# Substitutions in a nanobody against a Toprim domain-containing protein

The target is a Toprim domain-containing protein from the TACK group.

Target sequence: MQVSEQEILELKDFIFELNSMSNSVVVVEGKRDSNALRKLGYQGKILEFHRFGGMINFADAVVNYQRLIILFDRDRKGRTLTGKTIQLLQRRTKVDLSFKRKLRIITKGKIMFIEQLVSYESFLI

Starting nanobody, numbered sequentially along the chain: QLQLQESGPGLVKPSETLSLTCTVSGGSSDFIIYDWGWIRQPPGKGLEWIGDIDDGGSTAYNPSLENRVTISVDTSKNQFSLKLSSVTAADTAVYYCARDPFFPFAFGLDDVRGQGTLVTVSS

Here is the predicted structure of the unmutated complex.
């Protein structure tokens, strides 16, 4: 995979910024996504949507976090989960899409699934 | 400069299909980076997210509308579209096409939309 020096630098800054977020939690779809973020150096809290047994259970579990940083996949399922999360939680907690947007810009739209970020691991070491 | 422009009929009869097109000019590289879609504002009410689509045709829809809505994209024309079937008076609203149409409902997205077009559902 061809990865420019600028892309590597921007992704390092992304992880640093993500690690600096307080009173927040990162939300991904599943285990492979959370593993990918760990390999890139994210050390904060991660919640895996699929561990909650459905949208209502997820919403009840996350309502007390001050900020939800949503990093669902870009496929139809992940985009639908993003929309449902906003619709259900926007008045109860901060639903933050800024990191999802930044990641898509940094990777130039090449990443469909969060788990694909593991392909960057060797460039970040 | 990036511009979004809605086009389509402003009057639709009940039970028919509302059909709108958005033409994107300027910023053609944005088409692959961002999601594109539709929000609406019924008279006297807040904004409502309708749905979005990426450049590859993958969609997401508001669950309250998903059985009646279709969003399509034609990247060769820098256009995307909305079809909302079986309309009633409750679908009367100003319709906006937008880049990242979640922007009113979440943190971290810029407000980038067209001027809006009023669609009235009336016999």

All structures and outcomes here are computational predictions, untested by experiment.

## Contacts of the three CDRs

Trial 1 applies Ile33Val + Asp100Asn + Phe102Tyr to the starting design, the first parent, and is predicted to be strongly deleterious. In the parent, Ile33 lies against target Ile105 and Lys108, Asp100 forms a salt bridge with target Arg101, and Phe102 covers target Gly83 and Ile86. The variant cannot be placed reliably, so the lost charge is only a possible cause.

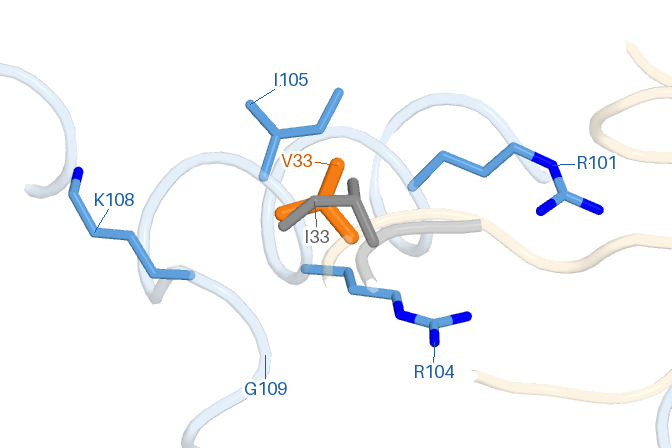
Ile33Val near target Arg101, Arg104, Ile105 and Lys108, with the old side chain gray, the new one orange and target residues blue. In every panel, a dashed line is a polar contact in that particular model; the text counts only contacts that most of the models share.

In trial 2, Asp35Ile + Asp54Asn + Phe107Ile is also predicted to be strongly deleterious, with no dependable pose. The parent's Asp35 pairs with target Arg79 and Arg104, and its Asp54 with target Arg74. Neutralizing both plausibly leaves these arginines uncompensated, although the ring resting on target Lys94 and Asp96 is lost too.

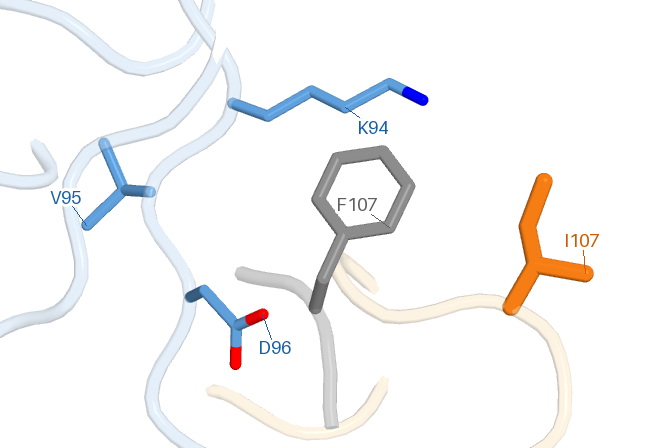
Phe107Ile, overlaid on the parent's pose, beside target Lys94, Val95 and Asp96.

Trial 3, Ile32Trp + Asp35Gly, has a strongly deleterious predicted effect. The parent's Ile32 hydrogen-bonds to target Arg104 through its backbone. Tryptophan may disturb that arrangement, while glycine removes the neighboring salt bridges, but the modelled complex is too uncertain to separate these effects.

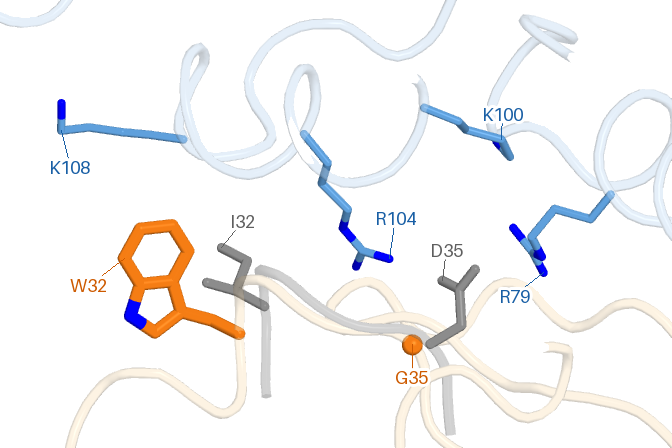
Ile32Trp + Asp35Gly with target Arg79, Lys100, Arg104 and Lys108.

For trial 4, Asp35Leu + Asp55Pro + Ser58Thr, the prediction is deleterious. Leu35 still touches target Arg79 but cannot pair with its charge, and Pro55 gives up a marginal contact with target Arg104. Thr58 gains packing on target Arg76, and binder Asp100 now bridges to Arg104, apparently without making up the loss.

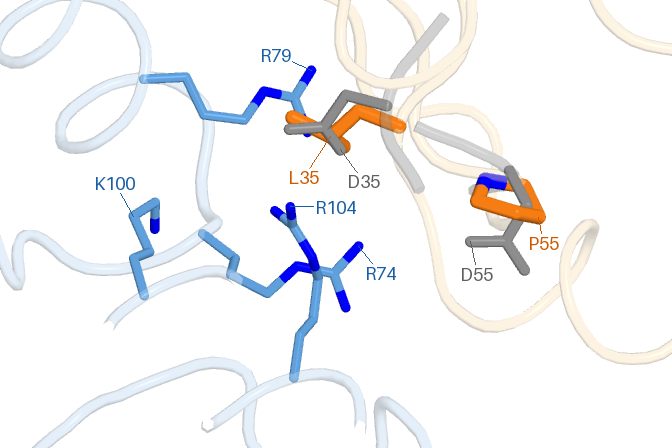
Asp35Leu + Asp55Pro among target Arg74, Arg79, Lys100 and Arg104.

Trial 5 introduces Ile33Leu + Ser58Asn + Phe107Gly and is predicted to be severely deleterious. In the parent, the backbone of Phe107 hydrogen-bonds to that of target Val95 and Leu97. Glycine's flexibility could make this pairing costlier, though no trustworthy pose is available to show it.

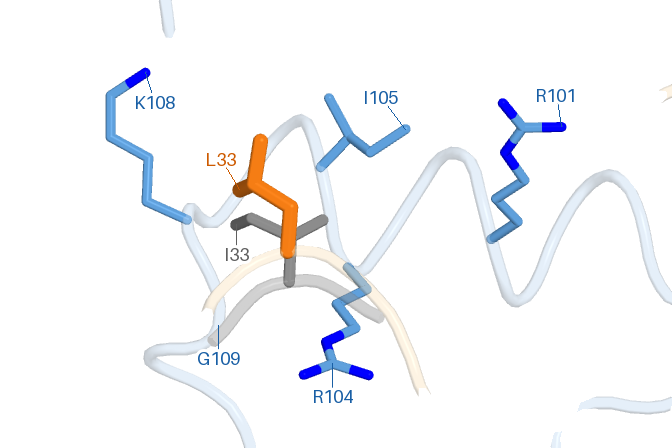
Ile33Leu near target Arg104, Ile105 and Lys108.

Tyr34Asp + Phe102Tyr + Ala106Leu, in trial 6, is predicted to be strongly deleterious. Asp34 gains salt bridges to target Arg101 and Arg104, Tyr102 hydrogen-bonds to the backbone of target Arg79, and Leu106 meets target Val95 and Leu97. However, the nanobody shifts and CDR1 loses backbone bonds to Arg101 and Arg104, suggesting that the new contacts come at the expense of the original fit.

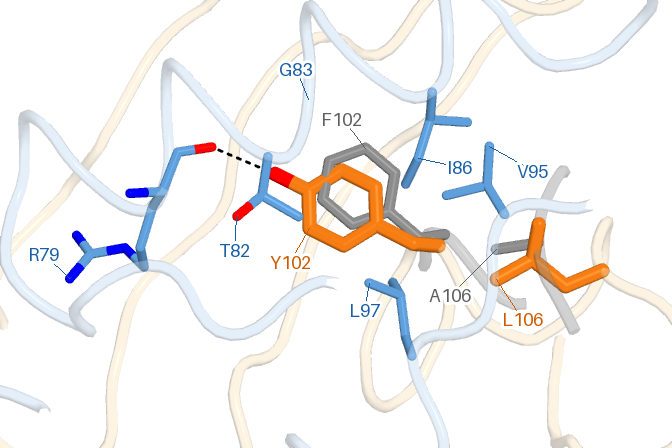
Phe102Tyr + Ala106Leu with target Arg79, Ile86, Val95 and Leu97.

Trial 7, Ile32Ser + Ser58Thr + Leu109Gly, is predicted to be deleterious. Ser32 loses the backbone bond to target Arg104, and Gly109 loses leucine's packing against target Leu97 and Arg101. Thr58 again reaches target Arg76, but binder Arg99 approaches target Arg101, where repulsion may contribute.

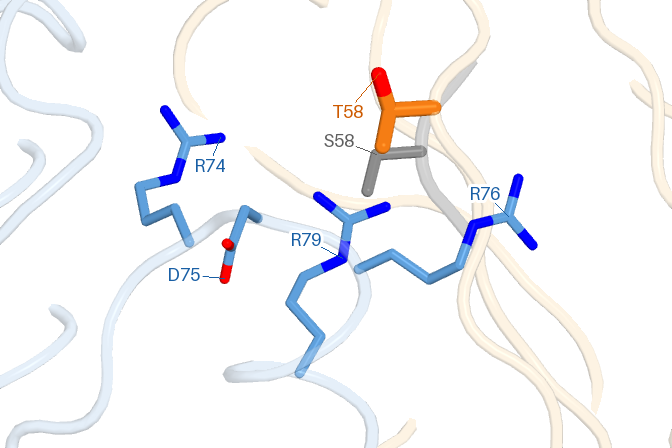
Ser58Thr beside target Arg74, Asp75, Arg76 and Arg79.

Trial 8 combines Tyr34Arg + Phe102Thr + Leu109Phe, with a strongly deleterious prediction. The small, polar Thr102 keeps target Ile86 but leaves Gly83, and Phe109 keeps target Arg101 but leaves Leu97. Arg34 makes a backbone bond to target Arg104, yet its positive charge probably suits this basic surface poorly.

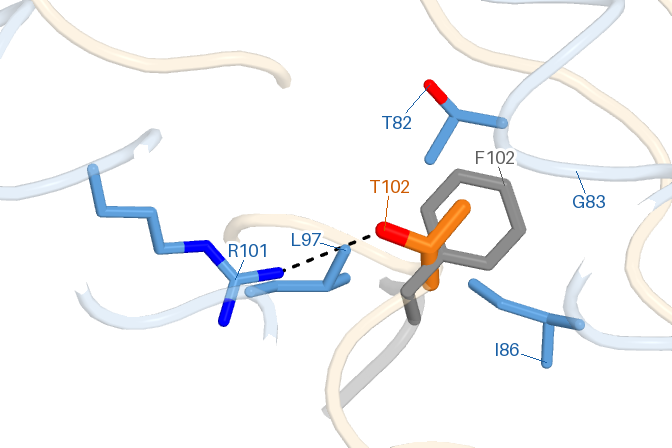
Phe102Thr facing target Thr82, Gly83, Ile86 and Leu97.

In trial 9, Asp35Gln + Asp100Ile + Gly108Asn is predicted to be severely deleterious, and no credible complex emerges. The parent's Gly108 only grazes target Ser98, whereas the aspartates pair with target Arg79, Arg101 and Arg104. Lost charge complementarity is therefore a likely explanation.

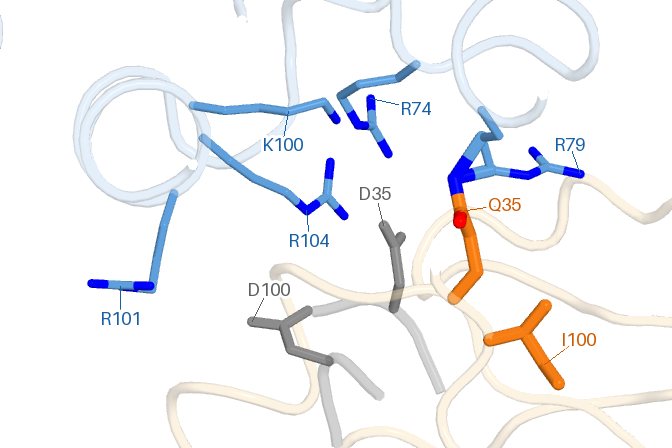
Asp35Gln + Asp100Ile with target Arg79, Arg101 and Arg104.

Trial 10, Ile32His + Asp35Tyr + Gly108Val, is likewise predicted to be strongly deleterious. A bulky neutral ring replaces the carboxylate between target Arg79 and Arg104, and valine may restrict the CDR3 backbone. With the placement unresolved, neither explanation can be confirmed.

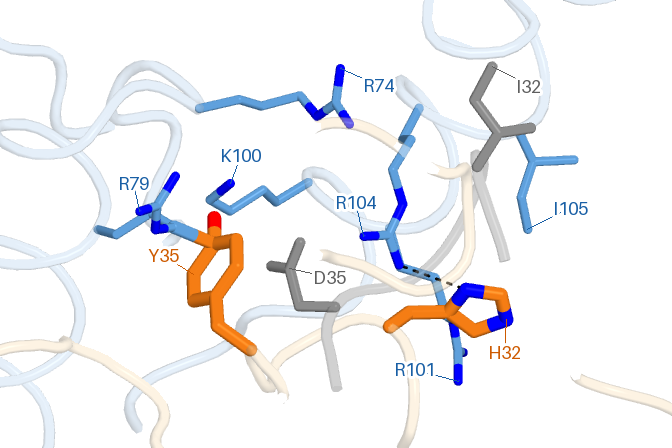
Ile32His + Asp35Tyr near target Arg74, Arg79 and Arg104.

## CDR3 against the target's helices and strand

Trial 11 makes Phe107Arg + Gly108Met, a pair predicted to be strongly deleterious. Arg107 loses the backbone pairing with target Val95 and Leu97 and merely brushes Gln90, while Met108 settles against target Ser98. CDR1 backbone bonds also rearrange, so the disturbance appears to spread across the interface.

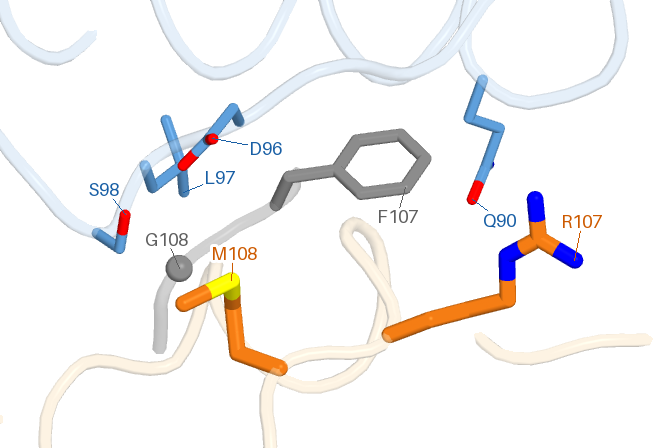
Phe107Arg + Gly108Met, with the parent overlaid on the new pose, near target Gln90, Asp96, Leu97 and Ser98.

For Tyr34Phe + Asp35Thr + Ala106Phe, trial 12, the predicted effect is strongly deleterious. The parent's small Ala106 fits against target Ile86 and Leu97, where a phenyl ring might be crowded. The charge of binder Asp35 is also gone, and the pose is too doubtful to assign a cause.

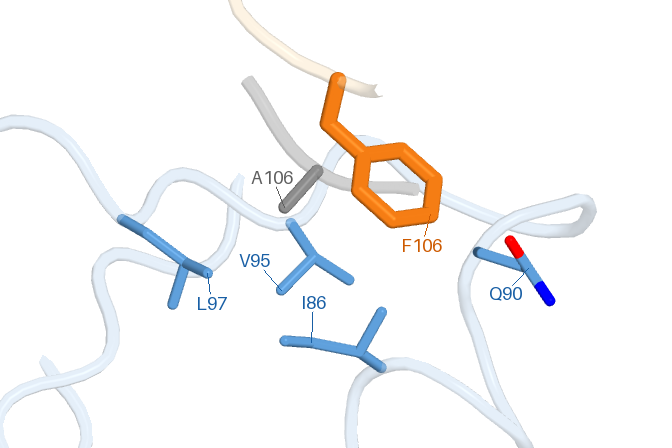
Ala106Phe among target Ile86, Gln90, Val95 and Leu97.

Trial 13, Phe102Leu + Gly108Ser + Leu109Gly, is predicted to be beneficial and becomes the parent. Leu102 keeps target Gly83 and Ile86 and adds Thr82, suggesting that an aliphatic side chain fits this helix face well. Ser108 and Gly109 touch the target only lightly, and the backbones of binder Ile32 and Ile33 gain bonds to target Arg74. Leu109Gly also appears in the deleterious trial 7, so its own contribution is unclear.

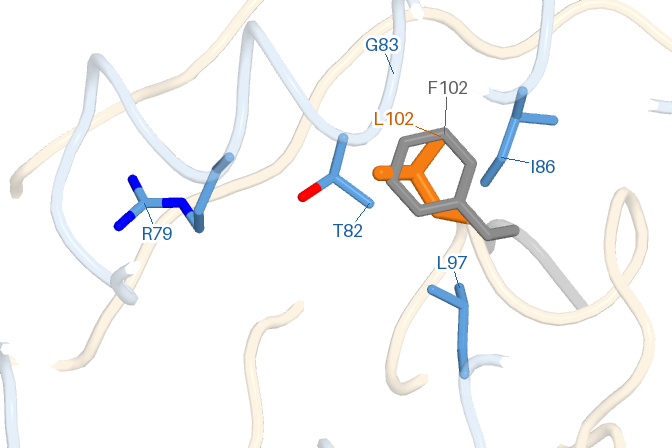
Phe102Leu against target Thr82, Gly83 and Ile86.

## The CDR1 and CDR3 flanks

In trial 14, Ile32Ser + Ile33Leu is predicted to be beneficial, and both substitutions are carried forward. Their backbone bonds move from target Arg74 to Arg104, which the backbone of binder Tyr34 now also engages, and Leu33 stays against target Lys108. The gain may reflect how the loop sits more than any new side-chain contact. Each substitution occurs earlier in a deleterious set, showing how little a combination reveals about one member.

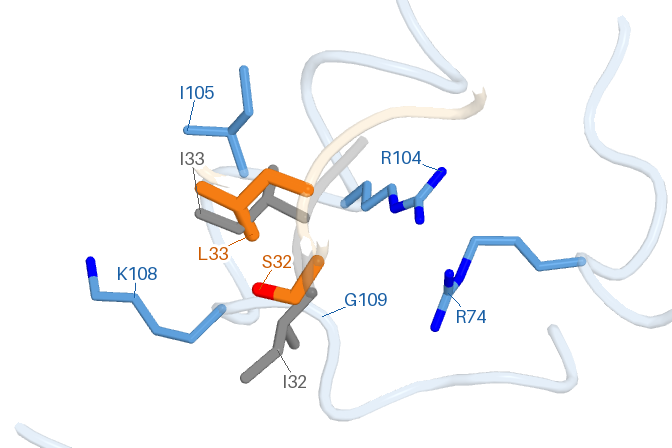
Ile32Ser + Ile33Leu with target Arg74, Arg104 and Lys108.

Trial 15 adds Tyr34Phe + Phe103Arg + Phe105Thr, which is predicted to be strongly deleterious and is not retained. The parent's Phe103 rests on target Leu97 and Arg101, and its Phe105 on target Ile86 and Gln90. The variant has no reliable placement, perhaps because it removes both rings and puts a positive charge beside Arg101.

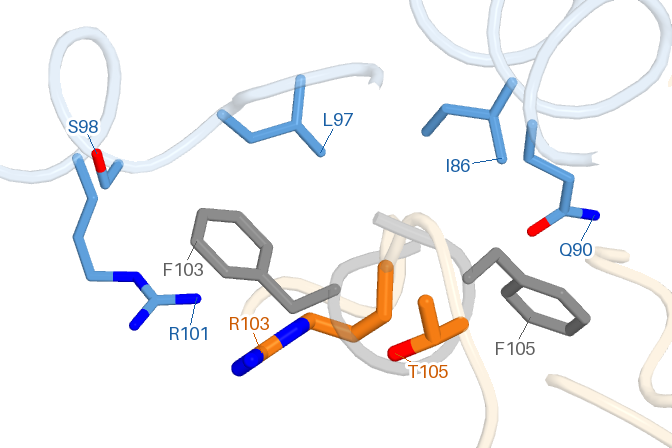
Phe103Arg + Phe105Thr near target Ile86, Gln90, Leu97 and Arg101.

Phe31Trp + Phe105Leu + Phe107Asp, in trial 16, has a beneficial predicted effect and gives the new parent. Asp107 keeps the contact with target Lys94 and the backbone pairing with Val95, and adds a side-chain hydrogen bond to the Val95 backbone. Binder Ser108 now bonds to the backbone of target Leu97. Since Trp31 makes no persistent contact and Leu105 only skims target Ile86 and Gln90, these polar bonds are a plausible source of the gain.

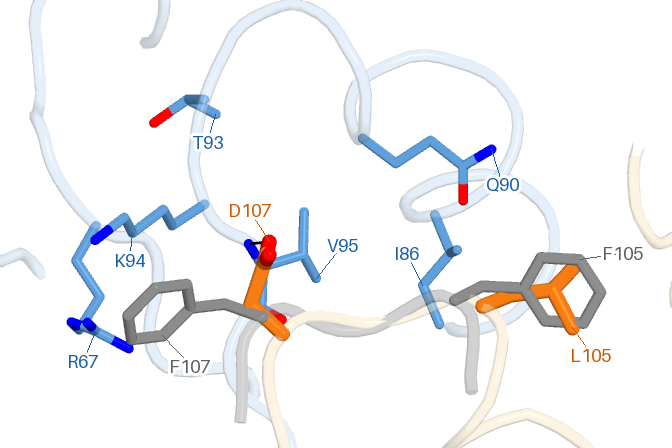
Phe105Leu + Phe107Asp beside target Ile86, Gln90, Lys94 and Val95.

Trial 17 restores starting residues through Leu102Phe + Asp107Phe + Ser108Gly and is predicted to be strongly deleterious. The rings touch more of the target, Phe102 adding target Arg79 and Phe107 adding target Arg67, Asp96 and a backbone bond with Leu97. Yet the side-chain hydrogen bonds to the target backbone disappear, which suggests that they, or leucine's fit, matter more than broader packing.

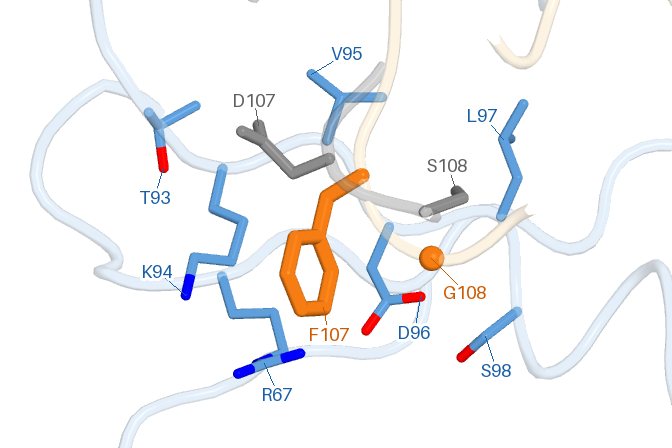
Asp107Phe + Ser108Gly along target Lys94, Val95, Asp96 and Leu97.

Trial 18 applies Leu33Val + Asp54Gly + Asp100Thr to the same parent, with a strongly deleterious prediction. Gly54 and Thr100 lose the salt bridges to target Arg79 and Arg101, respectively. Val33 still meets target Lys108, but its backbone bond moves from Arg104 to Arg74. Both charge loss and CDR1 rearrangement may be responsible.

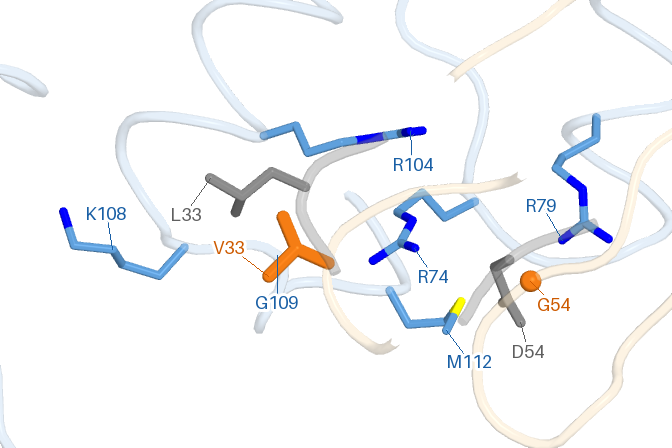
Leu33Val + Asp54Gly with target Arg74, Arg79, Arg104 and Lys108.

## The interface as a whole

The best design is that of trial 16, predicted to be far better than the start. It carries Phe31Trp + Ile32Ser + Ile33Leu + Phe102Leu + Phe105Leu + Phe107Asp + Gly108Ser + Leu109Gly.

Final sequence: QLQLQESGPGLVKPSETLSLTCTVSGGSSDWSLYDWGWIRQPPGKGLEWIGDIDDGGSTAYNPSLENRVTISVDTSKNQFSLKLSSVTAADTAVYYCARDPLFPLADSGDDVRGQGTLVTVSS

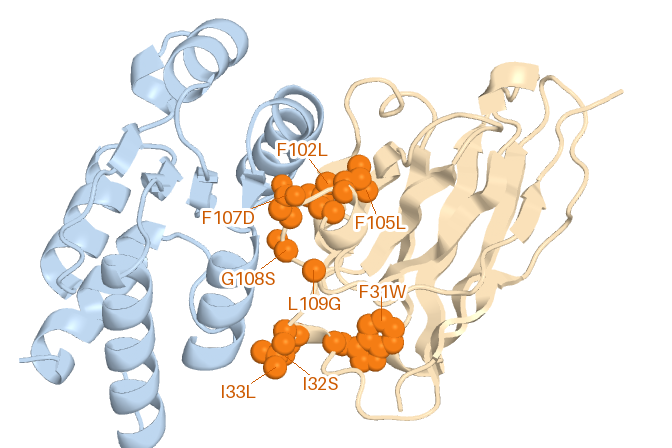
The final complex, with the target pale blue, the binder pale orange and side chains that differ from the start as orange spheres.

No trial isolates a substitution, so preferences at individual positions remain inferences. The predictions most consistently favor acidic binder residues opposite the target's arginines: Asp35 between Arg79 and Arg104, Asp54 and the unvaried Asp52 at Arg79, and Asp100 and the unvaried Asp110 at Arg101. In CDR1, they favor Ser32, Leu33 and Tyr34, whose backbones engage target Arg104.

In CDR3, the predictions favor leucine at 102 against target Thr82, Gly83 and Ile86, with Phe103 and a small Ala106 against target Leu97. They also favor short polar side chains at 107 and 108, where aspartate and serine hydrogen-bond to the target backbone at Val95 and Leu97.

The combinations they disfavor are those that neutralize binder Asp35, Asp54 or Asp100, introduce arginine at 34, 103 or 107, enlarge Ala106, or put a residue larger than serine at 108.